# Mutating a nanobody against a DUF1844 domain-containing protein

The target was a DUF1844 domain-containing protein from unclassified Candidatus Bathyarchaeota.

Target sequence: MSKPDPPGNSPQSFDLTALDLDHLLGLFINILTAKAWQYMGLRLIPGKEEAEKDLVKAAAAIDSLSVMVDKLAPRLPEEDLAGLRAILTDLQINYARQS

Starting nanobody, numbered sequentially along the chain: EVQLVESGGGVVQPGGSLRLSCAASGFRLFIRNHYWYRQAAGIERELIASINVLGEANYVDSVKGRFTISRDNSENTMYLQMNSLRAEDTGLYYCASRYAYGPDEPDDKYKYWGQGTLVTVSS

Structure prediction before any mutation:
């Protein structure tokens, strides 16, 4: 019941394996979306002076997103799935514009 | 059918506290970033707090240390705890949710908005 006293514990560690799989996939989808924009040079990381453009990594991020959306699809309301697929379409269009 | 519905606004004295809620229906919060905006009379709507899917929160300086954004994925609801309220905090408070998107040409087509809840801090 009582938690052990944390040794100055904030934040000591964040254990992502405690998240339900659906939440974990949602997390990765959001992070990879941000990375795809960054690797296309269309989003800067706060505190960075220049975008780090790398279209090979952008494509890998977009391909990974596509797989994760497909796996999450059966457990999402239709509105969520439509939104994620619209985001994928936007990424693919912008990727084509960069290449 | 997609909705964000804010509640918890009201009239409070300076130094008081309020907790705003933003309930989502028709979509799930766990795959989105979440935001609170406020709009005082005659001023454009301003972002005041955000929380990403990792639970990392960011605040504008005027509310930092006084306001806390949080999310409860199981209740599909996000919150704004407002402490040490001041007269300048008076305004309409809106929640918003969106997927991550590139900042160079942000497109609001992925952002959903609530209708707003009024907070009045009487001096």
């Amino acid at each position: 019941m009582s938690k052990p006293d944390p040794p100055g514990n904030s934040p000591q560690s964040f254990d992502l394996t405690a998240l339900d799989l659906d939440h974990l996939l949602g997390l990765f989808i959001n992070i990879l979306t941000a990375k795809a924009w960054q690797y296309m040079g269309l989003r800067l990381i706060p505190g960075k002076e220049e975008a780090e453009k790398d279209l090979v990594k952008a494509a890998a991020a977009i391909d990974s997103l596509s797989v994760m959306v497909d796996k999450l699809a059966p457990r999402l309301p239709e509105e969520d799935l439509a939104g994620l697929r619209a985001i994928l379409t936007d990424l693919q269009i912008n990727y084509a514009r960069q290449s | 059918e997609v909705q964000l519905v804010e509640s918890g606004g009201g009239v409070v004295q300076p130094g008081g506290s309020l907790r705003l809620s933003c309930a989502a229906s028709g979509f799930r919060l766990f795959i989105r970033n979440h935001y609170w905006y406020r709009q005082a009379a005659g001023i454009e709507r301003e972002l005041i707090a955000s929380i990403n899917v990792l639970g990392e929160a960011n605040y504008v300086d005027s509310v930092k240390g006084r306001f806390t954004i949080s999310r409860d994925n199981s209740e599909n609801t996000m919150y704004l705890q407002m402490n040490s309220l001041r007269a300048e905090d008076t305004g309409l408070y809106y929640c918003a949710s969106r997927y991550a998107y590139g900042p160079d040409e942000p497109d609001d087509k992925y952002k959903y908005w609530g209708q707003g809840t009024l907070v009045t801090v009487s001096s």

All structures and outcomes were computed predictions, and none was measured in a laboratory.

## Variant 1: Pro103→Arg

Pro103, in the binder's CDR3 loop, only grazed target Leu42, Arg43 and Leu44. Arginine was predicted to boost binding, and this variant became the running best.

Arg103 lay against target Trp37, and binder Gly102 gained a backbone hydrogen bond to target Arg43. Arginine's flat, charged tip suits aromatic rings, which may have outweighed losses elsewhere, including the salt bridge from binder Lys109 to target Asp90.

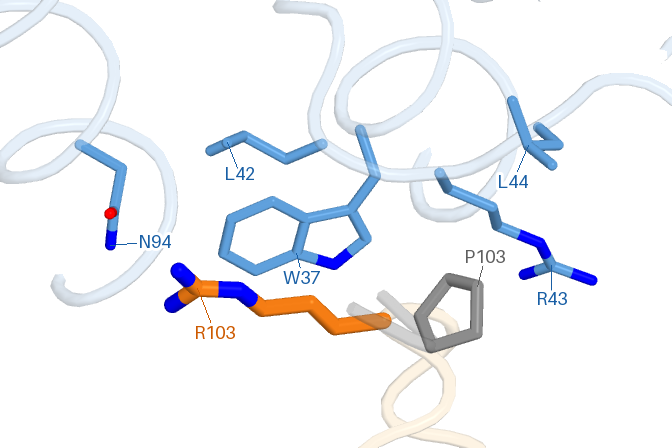
Pro103→Arg, with the old side chain gray, the new one orange, and target Trp37, Leu42, Arg43, Leu44 and Asn94 blue. Each close-up shows one of several predicted models, with close polar atoms joined by dashes; some don't hold up in repeat predictions, and the text doesn't count them.

## Variant 2: Ile31→Leu

The binder's Ile31, in CDR1, touched target Asp80 and Leu84. The mutation was predicted to stabilize the complex and was carried forward.

Leu31 kept both contacts and reached target Leu76, which binder Phe30 released. Leucine branches farther from the backbone and probably fitted this partly hydrophobic patch better.

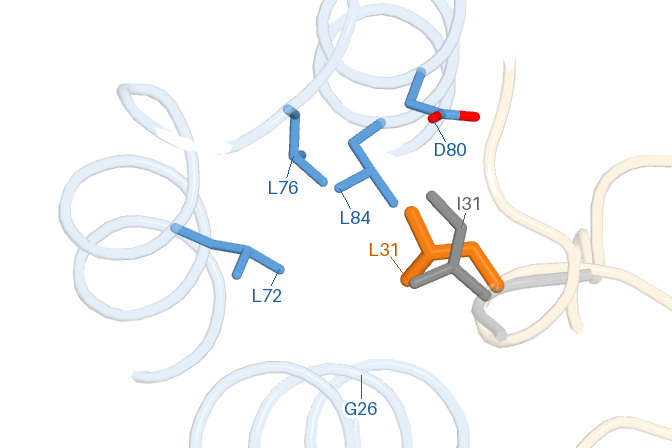
Ile31→Leu near target Leu76, Asp80 and Leu84.

## Variant 3: Val53→Ile + Tyr101→Ala + Lys109→Arg

Val53, in CDR2, touched target Leu27 and Asn30. In CDR3, Tyr101 contacted target Trp37, Ile87 and Asp90, hydrogen-bonding to Asp90 and, through backbone, to Trp37, while Lys109 had no steady partner. Together the mutations were predicted to diminish binding and were dropped.

Ile53 kept valine's contacts, Arg109 grazed target Asp90, and Ala101 touched only target Thr33 and Ile87. Losing the tyrosine was a plausible cause, though not isolated here.

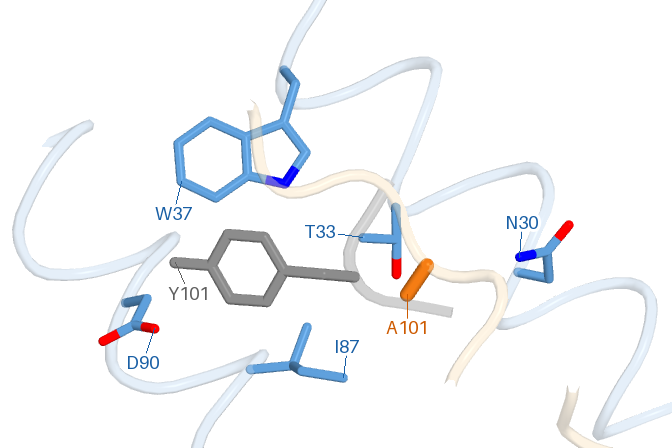
Tyr101→Ala near target Thr33, Trp37, Ile87 and Asp90.

## Variant 4: Tyr101→Ala

Binder Tyr101, which spanned target Trp37, Ile87 and Asp90, was now replaced alone. Alanine was predicted to destabilize the complex, so the running best stood.

Ala101 reached only target Thr33. In this background, a methyl group apparently could not replace the ring's packing and hydrogen bonding.

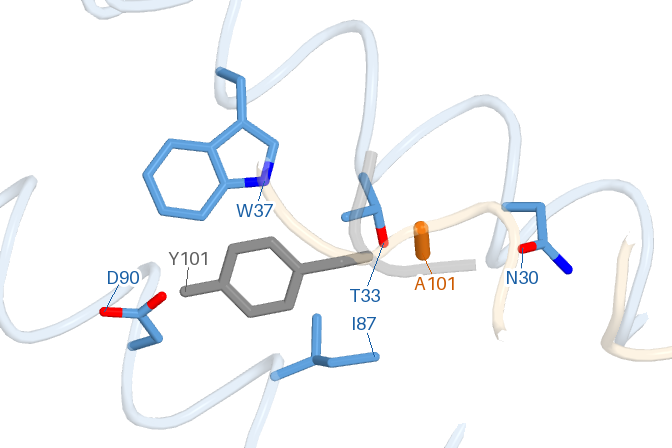
Tyr101→Ala with target Asn30, Thr33, Trp37, Ile87 and Asp90.

## Variant 5: Arg32→Tyr + Leu54→Phe + Tyr99→Leu

Arg32 in CDR1 formed a salt bridge with target Asp80, and Leu54 in CDR2 touched target Leu27 and Ile31. Tyr99 in CDR3 lay against target Gly83 and Ile87 and hydrogen-bonded to the Glu79 backbone. Predicted binding was about unchanged, and the variant was not kept.

The binder shifted. Tyr32 hydrogen-bonded to target Asp80, Phe54 added target Asn30, and Leu99 kept the packing without the hydrogen bond. Gains and losses may have cancelled.

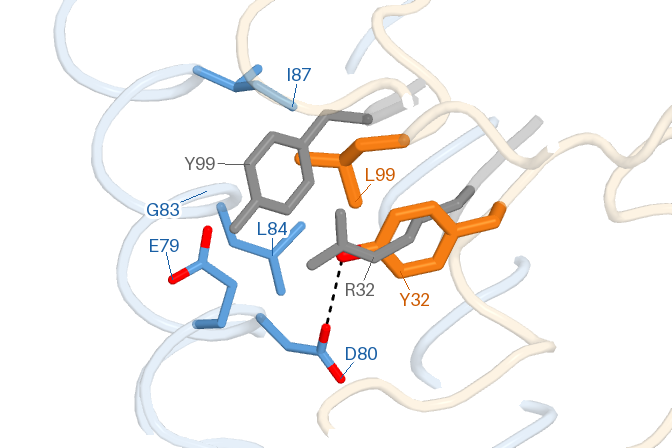
Tyr99→Leu + Arg32→Tyr near target Glu79, Asp80, Gly83 and Ile87.

## Variant 6: Pro106→Asp

Pro106, in CDR3, made no steady contact with the target. Aspartate was predicted to diminish binding, and proline stayed.

Asp106 also lacked a partner, but binder Tyr101 traded its packing against target Trp37 and its Asp90 contacts for Asn30 and Thr33. Proline's rigidity may have helped to shape the loop.

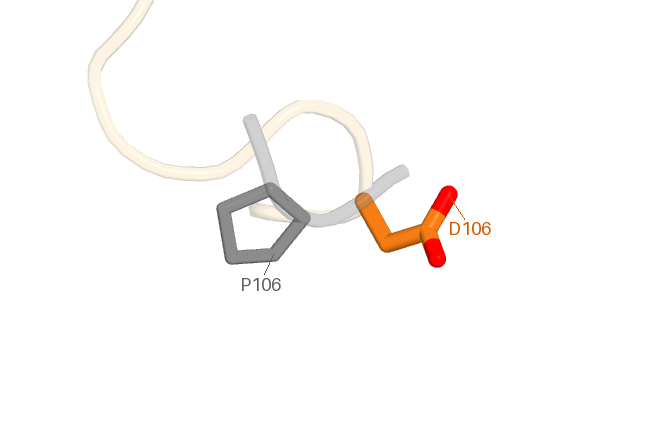
Pro106→Asp, with the old binder laid onto the new pose and no target residue close enough to draw.

## Variant 7: Arg28→Lys + Arg32→Leu + Tyr112→Arg

Arg28, in CDR1, touched target Pro77 and made a backbone hydrogen bond to Asp80, the salt-bridge partner of binder Arg32. Tyr112, in CDR3, packed against and hydrogen-bonded to target Glu79. The predicted stability of the complex hardly moved, leaving the running best in place.

Lys28 preserved arginine's contacts, Leu32 merely brushed target Asp80, and Arg112 formed a salt bridge with target Glu79. One charge pair possibly compensated for the other.

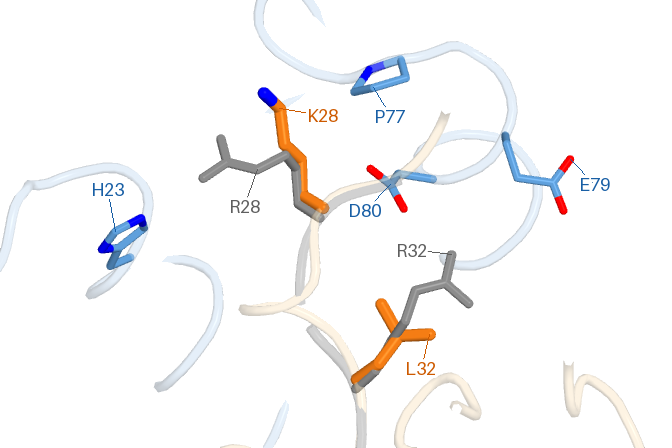
Arg28→Lys + Arg32→Leu near target Pro77, Glu79 and Asp80.

## Variant 8: Tyr101→His

Binder Tyr101 rested against target Trp37, Ile87 and Asp90. Histidine was predicted to destabilize the complex and was set aside.

His101 retained both hydrogen bonds but no longer packed against target Asp90, suggesting that the larger ring contributed more than its polar group alone.

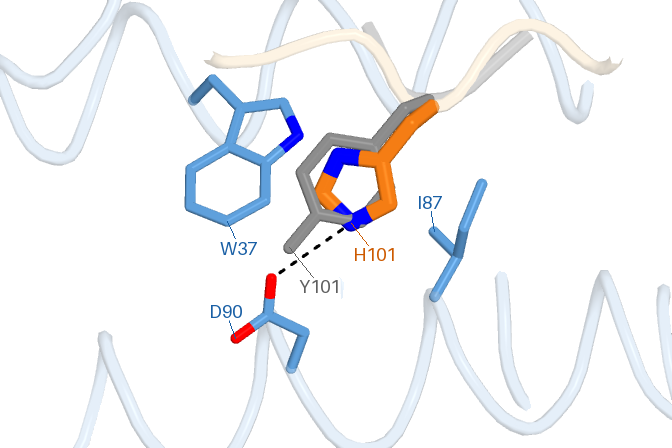
Tyr101→His near target Trp37, Ile87 and Asp90.

## Variant 9: Phe27→Lys + Arg28→Ala + Gly102→Leu

In CDR1, Phe27 skimmed target Pro77, Glu79 and Asp80, and Arg28 engaged Pro77 and Asp80. Gly102, in CDR3, made a backbone hydrogen bond to target Arg43. This set was predicted to diminish binding greatly and was discarded.

The binder could not be placed with confidence, so no new contacts explained the result. Leucine might have crowded the space that glycine fitted, but no single mutation could be blamed.

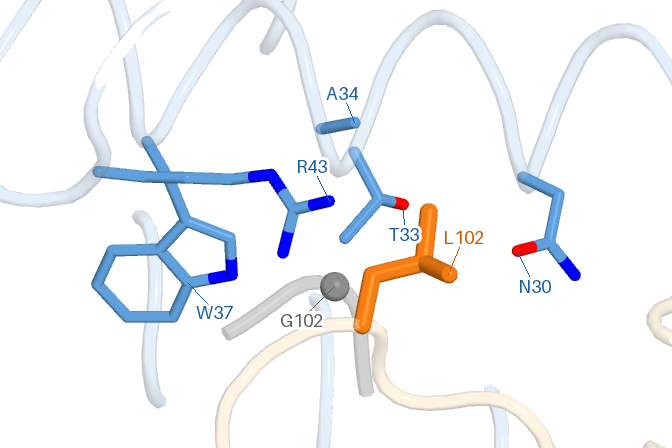
Gly102→Leu with target Thr33, Ala34, Trp37 and Arg43.

## Variant 10: Phe30→Met

Phe30, in CDR1, covered Asp22, His23 and Gly26 on a target helix. Predictions indicated that methionine would destabilize the complex, so phenylalanine remained.

Met30 kept target Asp22 and His23 but lost Gly26, which binder Leu31 picked up. A flat ring probably covered the surface beside this glycine better than a flexible chain did.

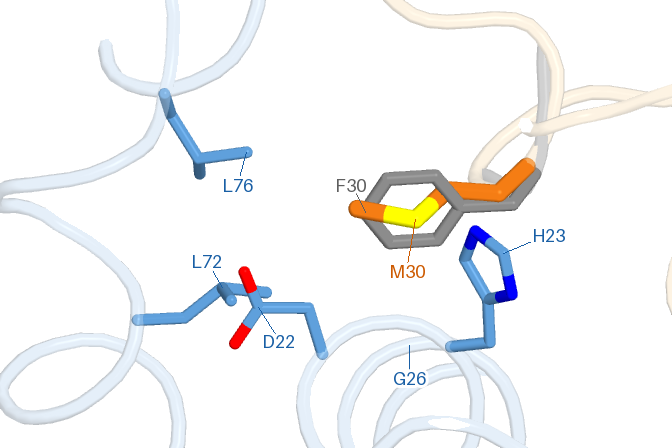
Phe30→Met near target Asp22, His23 and Gly26.

## Variant 11: Phe30→Ala

The same binder ring, lying on target Asp22, His23 and Gly26, was cut back to a methyl group. This was predicted to diminish binding sharply and was not kept.

No reliable binding arrangement emerged. The order of phenylalanine, then methionine, then alanine suggested that this position needed hydrophobic bulk.

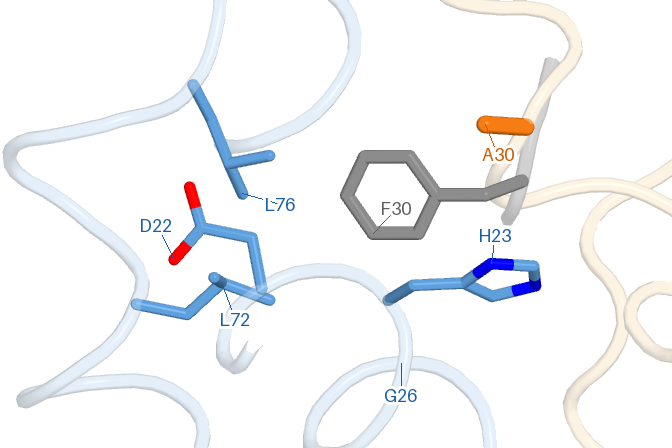
Phe30→Ala with target Asp22, His23, Gly26, Leu72 and Leu76.

## Variant 12: Arg103→Met

Binder Arg103 leaned on target Trp37. Methionine was predicted to destabilize the complex, and arginine stayed.

Met103 still touched that tryptophan, but binder Tyr101 lost its packing there and its contacts with target Asp90. A long, neutral chain was apparently insufficient, perhaps because it offered the ring no cation–π attraction.

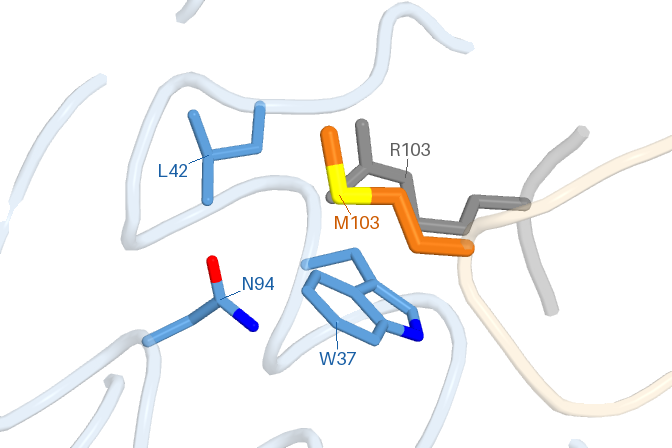
Arg103→Met near target Trp37, Leu42 and Asn94.

## Variant 13: Arg32→His + Val53→Asn + Tyr99→Arg

Binder Arg32 paired with target Asp80, Val53 touched target Leu27 and Asn30, and Tyr99 contacted target Glu79, Gly83 and Ile87. Predicted binding stayed roughly level, and the running best was retained.

In a shifted pose, His32 only grazed target Asp80, Asn53 kept target Leu27 and gained a backbone hydrogen bond to His23, and Arg99 touched target Ile87. Repositioning may have accommodated these changes.

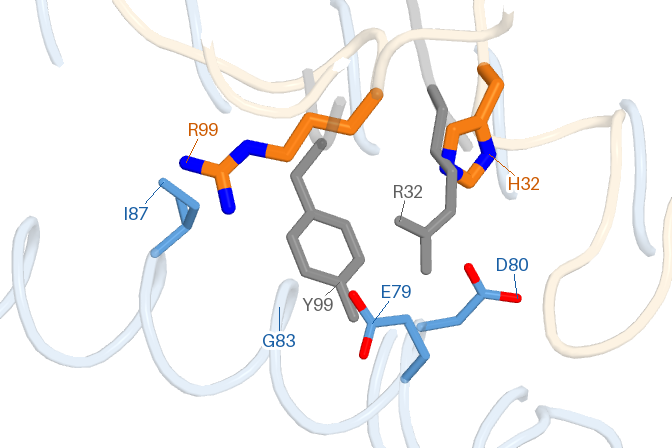
Tyr99→Arg + Arg32→His near target Glu79, Asp80, Gly83 and Ile87.

## Variant 14: Arg103→Tyr

Binder Arg103, in contact with target Trp37, was exchanged for an aromatic residue. The exchange was predicted to diminish binding and was dropped.

Tyr103 met the same tryptophan, but the binder moved, separating its Tyr101 from target Asp90 and breaking its Gly102 hydrogen bond to target Arg43. As with methionine, touching Trp37 seemed inadequate when neighboring contacts suffered.

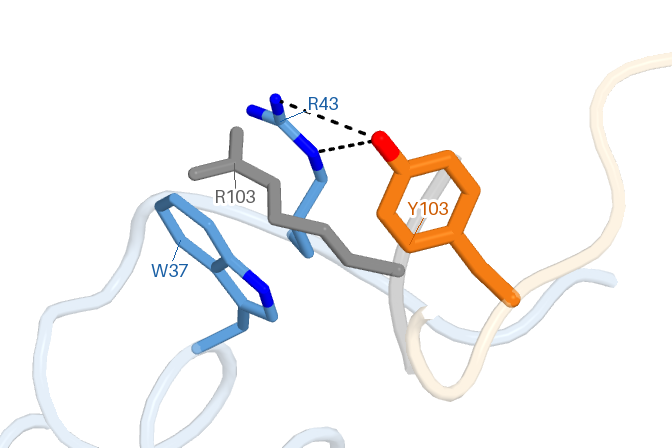
Arg103→Tyr near target Trp37 and Arg43, with the old binder laid onto the new pose.

## Variant 15: Leu54→Phe + Tyr99→Leu + Tyr101→Ala

Binder Leu54 touched target Leu27 and Ile31, Tyr99 contacted target Glu79, Gly83 and Ile87, and Tyr101 spanned target Trp37, Ile87 and Asp90. The combination was predicted to stabilize the complex and became the running best.

Phe54 kept leucine's partners, Leu99 retained target Gly83 and Ile87, and Ala101 touched target Thr33. Binder Tyr110 gained target Ile87, while the hydrogen bonds from positions 99, 101 and 102 disappeared.

Tyr101→Ala had been unfavorable alone, and the other two mutations had been neutral alongside Arg32→Tyr, so the effects appeared to depend on context. Two smaller side chains may have let CDR3 settle differently, but the contacts did not clearly explain the gain.

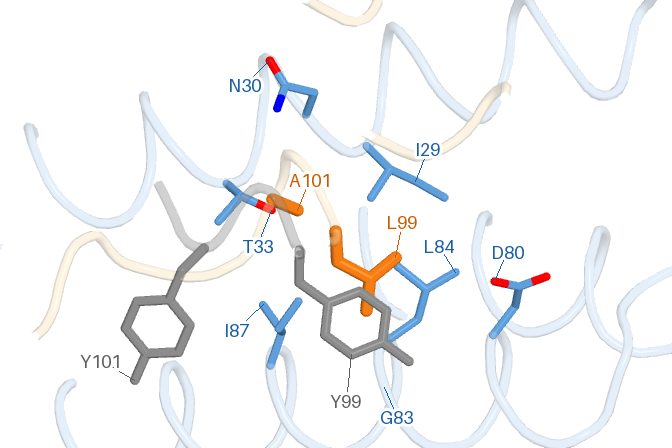
Tyr99→Leu + Tyr101→Ala near target Asn30, Thr33, Gly83 and Ile87.

## Variant 16: Glu56→Ile

Glu56, in CDR2, had no steady partner on the target. Isoleucine made little difference to predicted binding and was not adopted.

Ile56 found no partner either, so the position probably lay outside the interface.

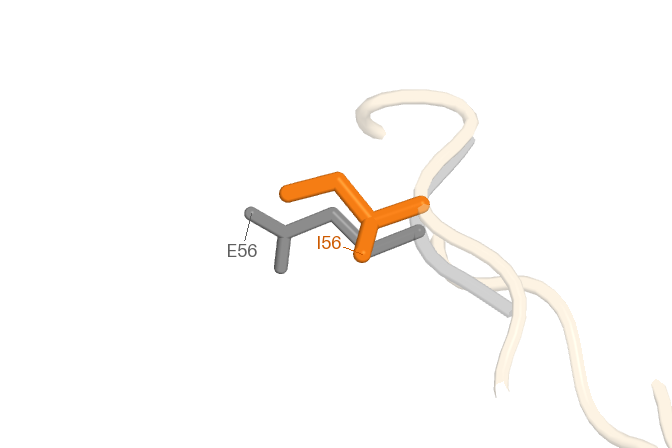
Glu56→Ile, with no target residue close enough to draw.

## Variant 17: Arg28→Gly

Binder Arg28 rested on target Pro77 and made a backbone hydrogen bond to Asp80. Glycine was predicted to diminish binding, so arginine was retained.

The hydrogen bond survived, but the contact with target Pro77 did not. Lost packing or a more flexible CDR1 could have been responsible.

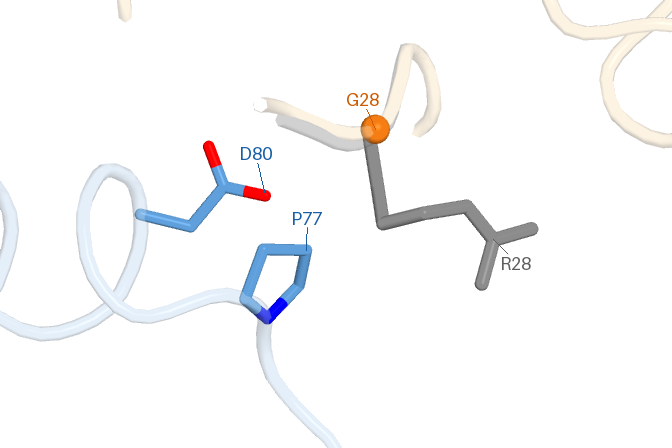
Arg28→Gly near target Pro77 and Asp80.

## The final design and what the target wants

The best design overall carried Ile31→Leu + Leu54→Phe + Tyr99→Leu + Tyr101→Ala + Pro103→Arg. Together these were predicted to boost binding greatly over the start, with moderate confidence in the modelled interface.

Final sequence: EVQLVESGGGVVQPGGSLRLSCAASGFRLFLRNHYWYRQAAGIERELIASINVFGEANYVDSVKGRFTISRDNSENTMYLQMNSLRAEDTGLYYCASRLAAGRDEPDDKYKYWGQGTLVTVSS

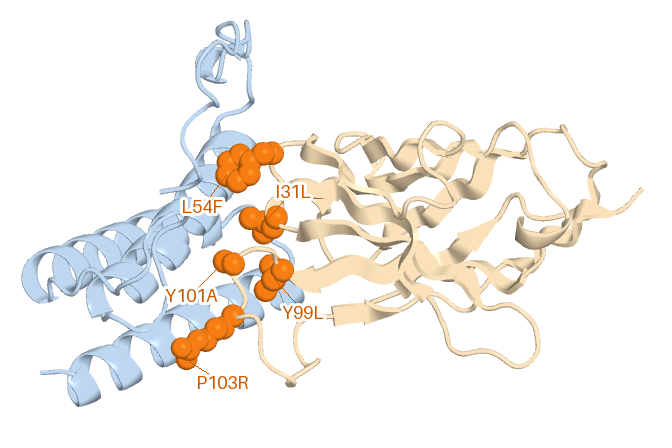
The final complex, with the target pale blue, the binder pale orange, and side chains that differ from the start as orange spheres.

In CDR1, the predictions favored an aromatic ring at position 30 against target Asp22 and His23, leucine at 31 against target Leu76 and Asp80, and a long side chain at 28 over target Pro77. In CDR3, they favored arginine at 103 beside target Trp37 and proline at 106. As a set, they also favored Phe54 on target Leu27 and Ile31, Leu99 on target Gly83 and Ile87, and a small Ala101 against target Thr33. Binder Arg32 and Tyr112 met the acidic target residues Asp80 and Glu79, although both tolerated replacement within combinations.

The predictions argued against shrinking binder Phe30, stripping the side chain from 28, putting methionine or tyrosine at 103 or aspartate at 106, shrinking Tyr101 on its own, and combining Phe27→Lys + Arg28→Ala + Gly102→Leu.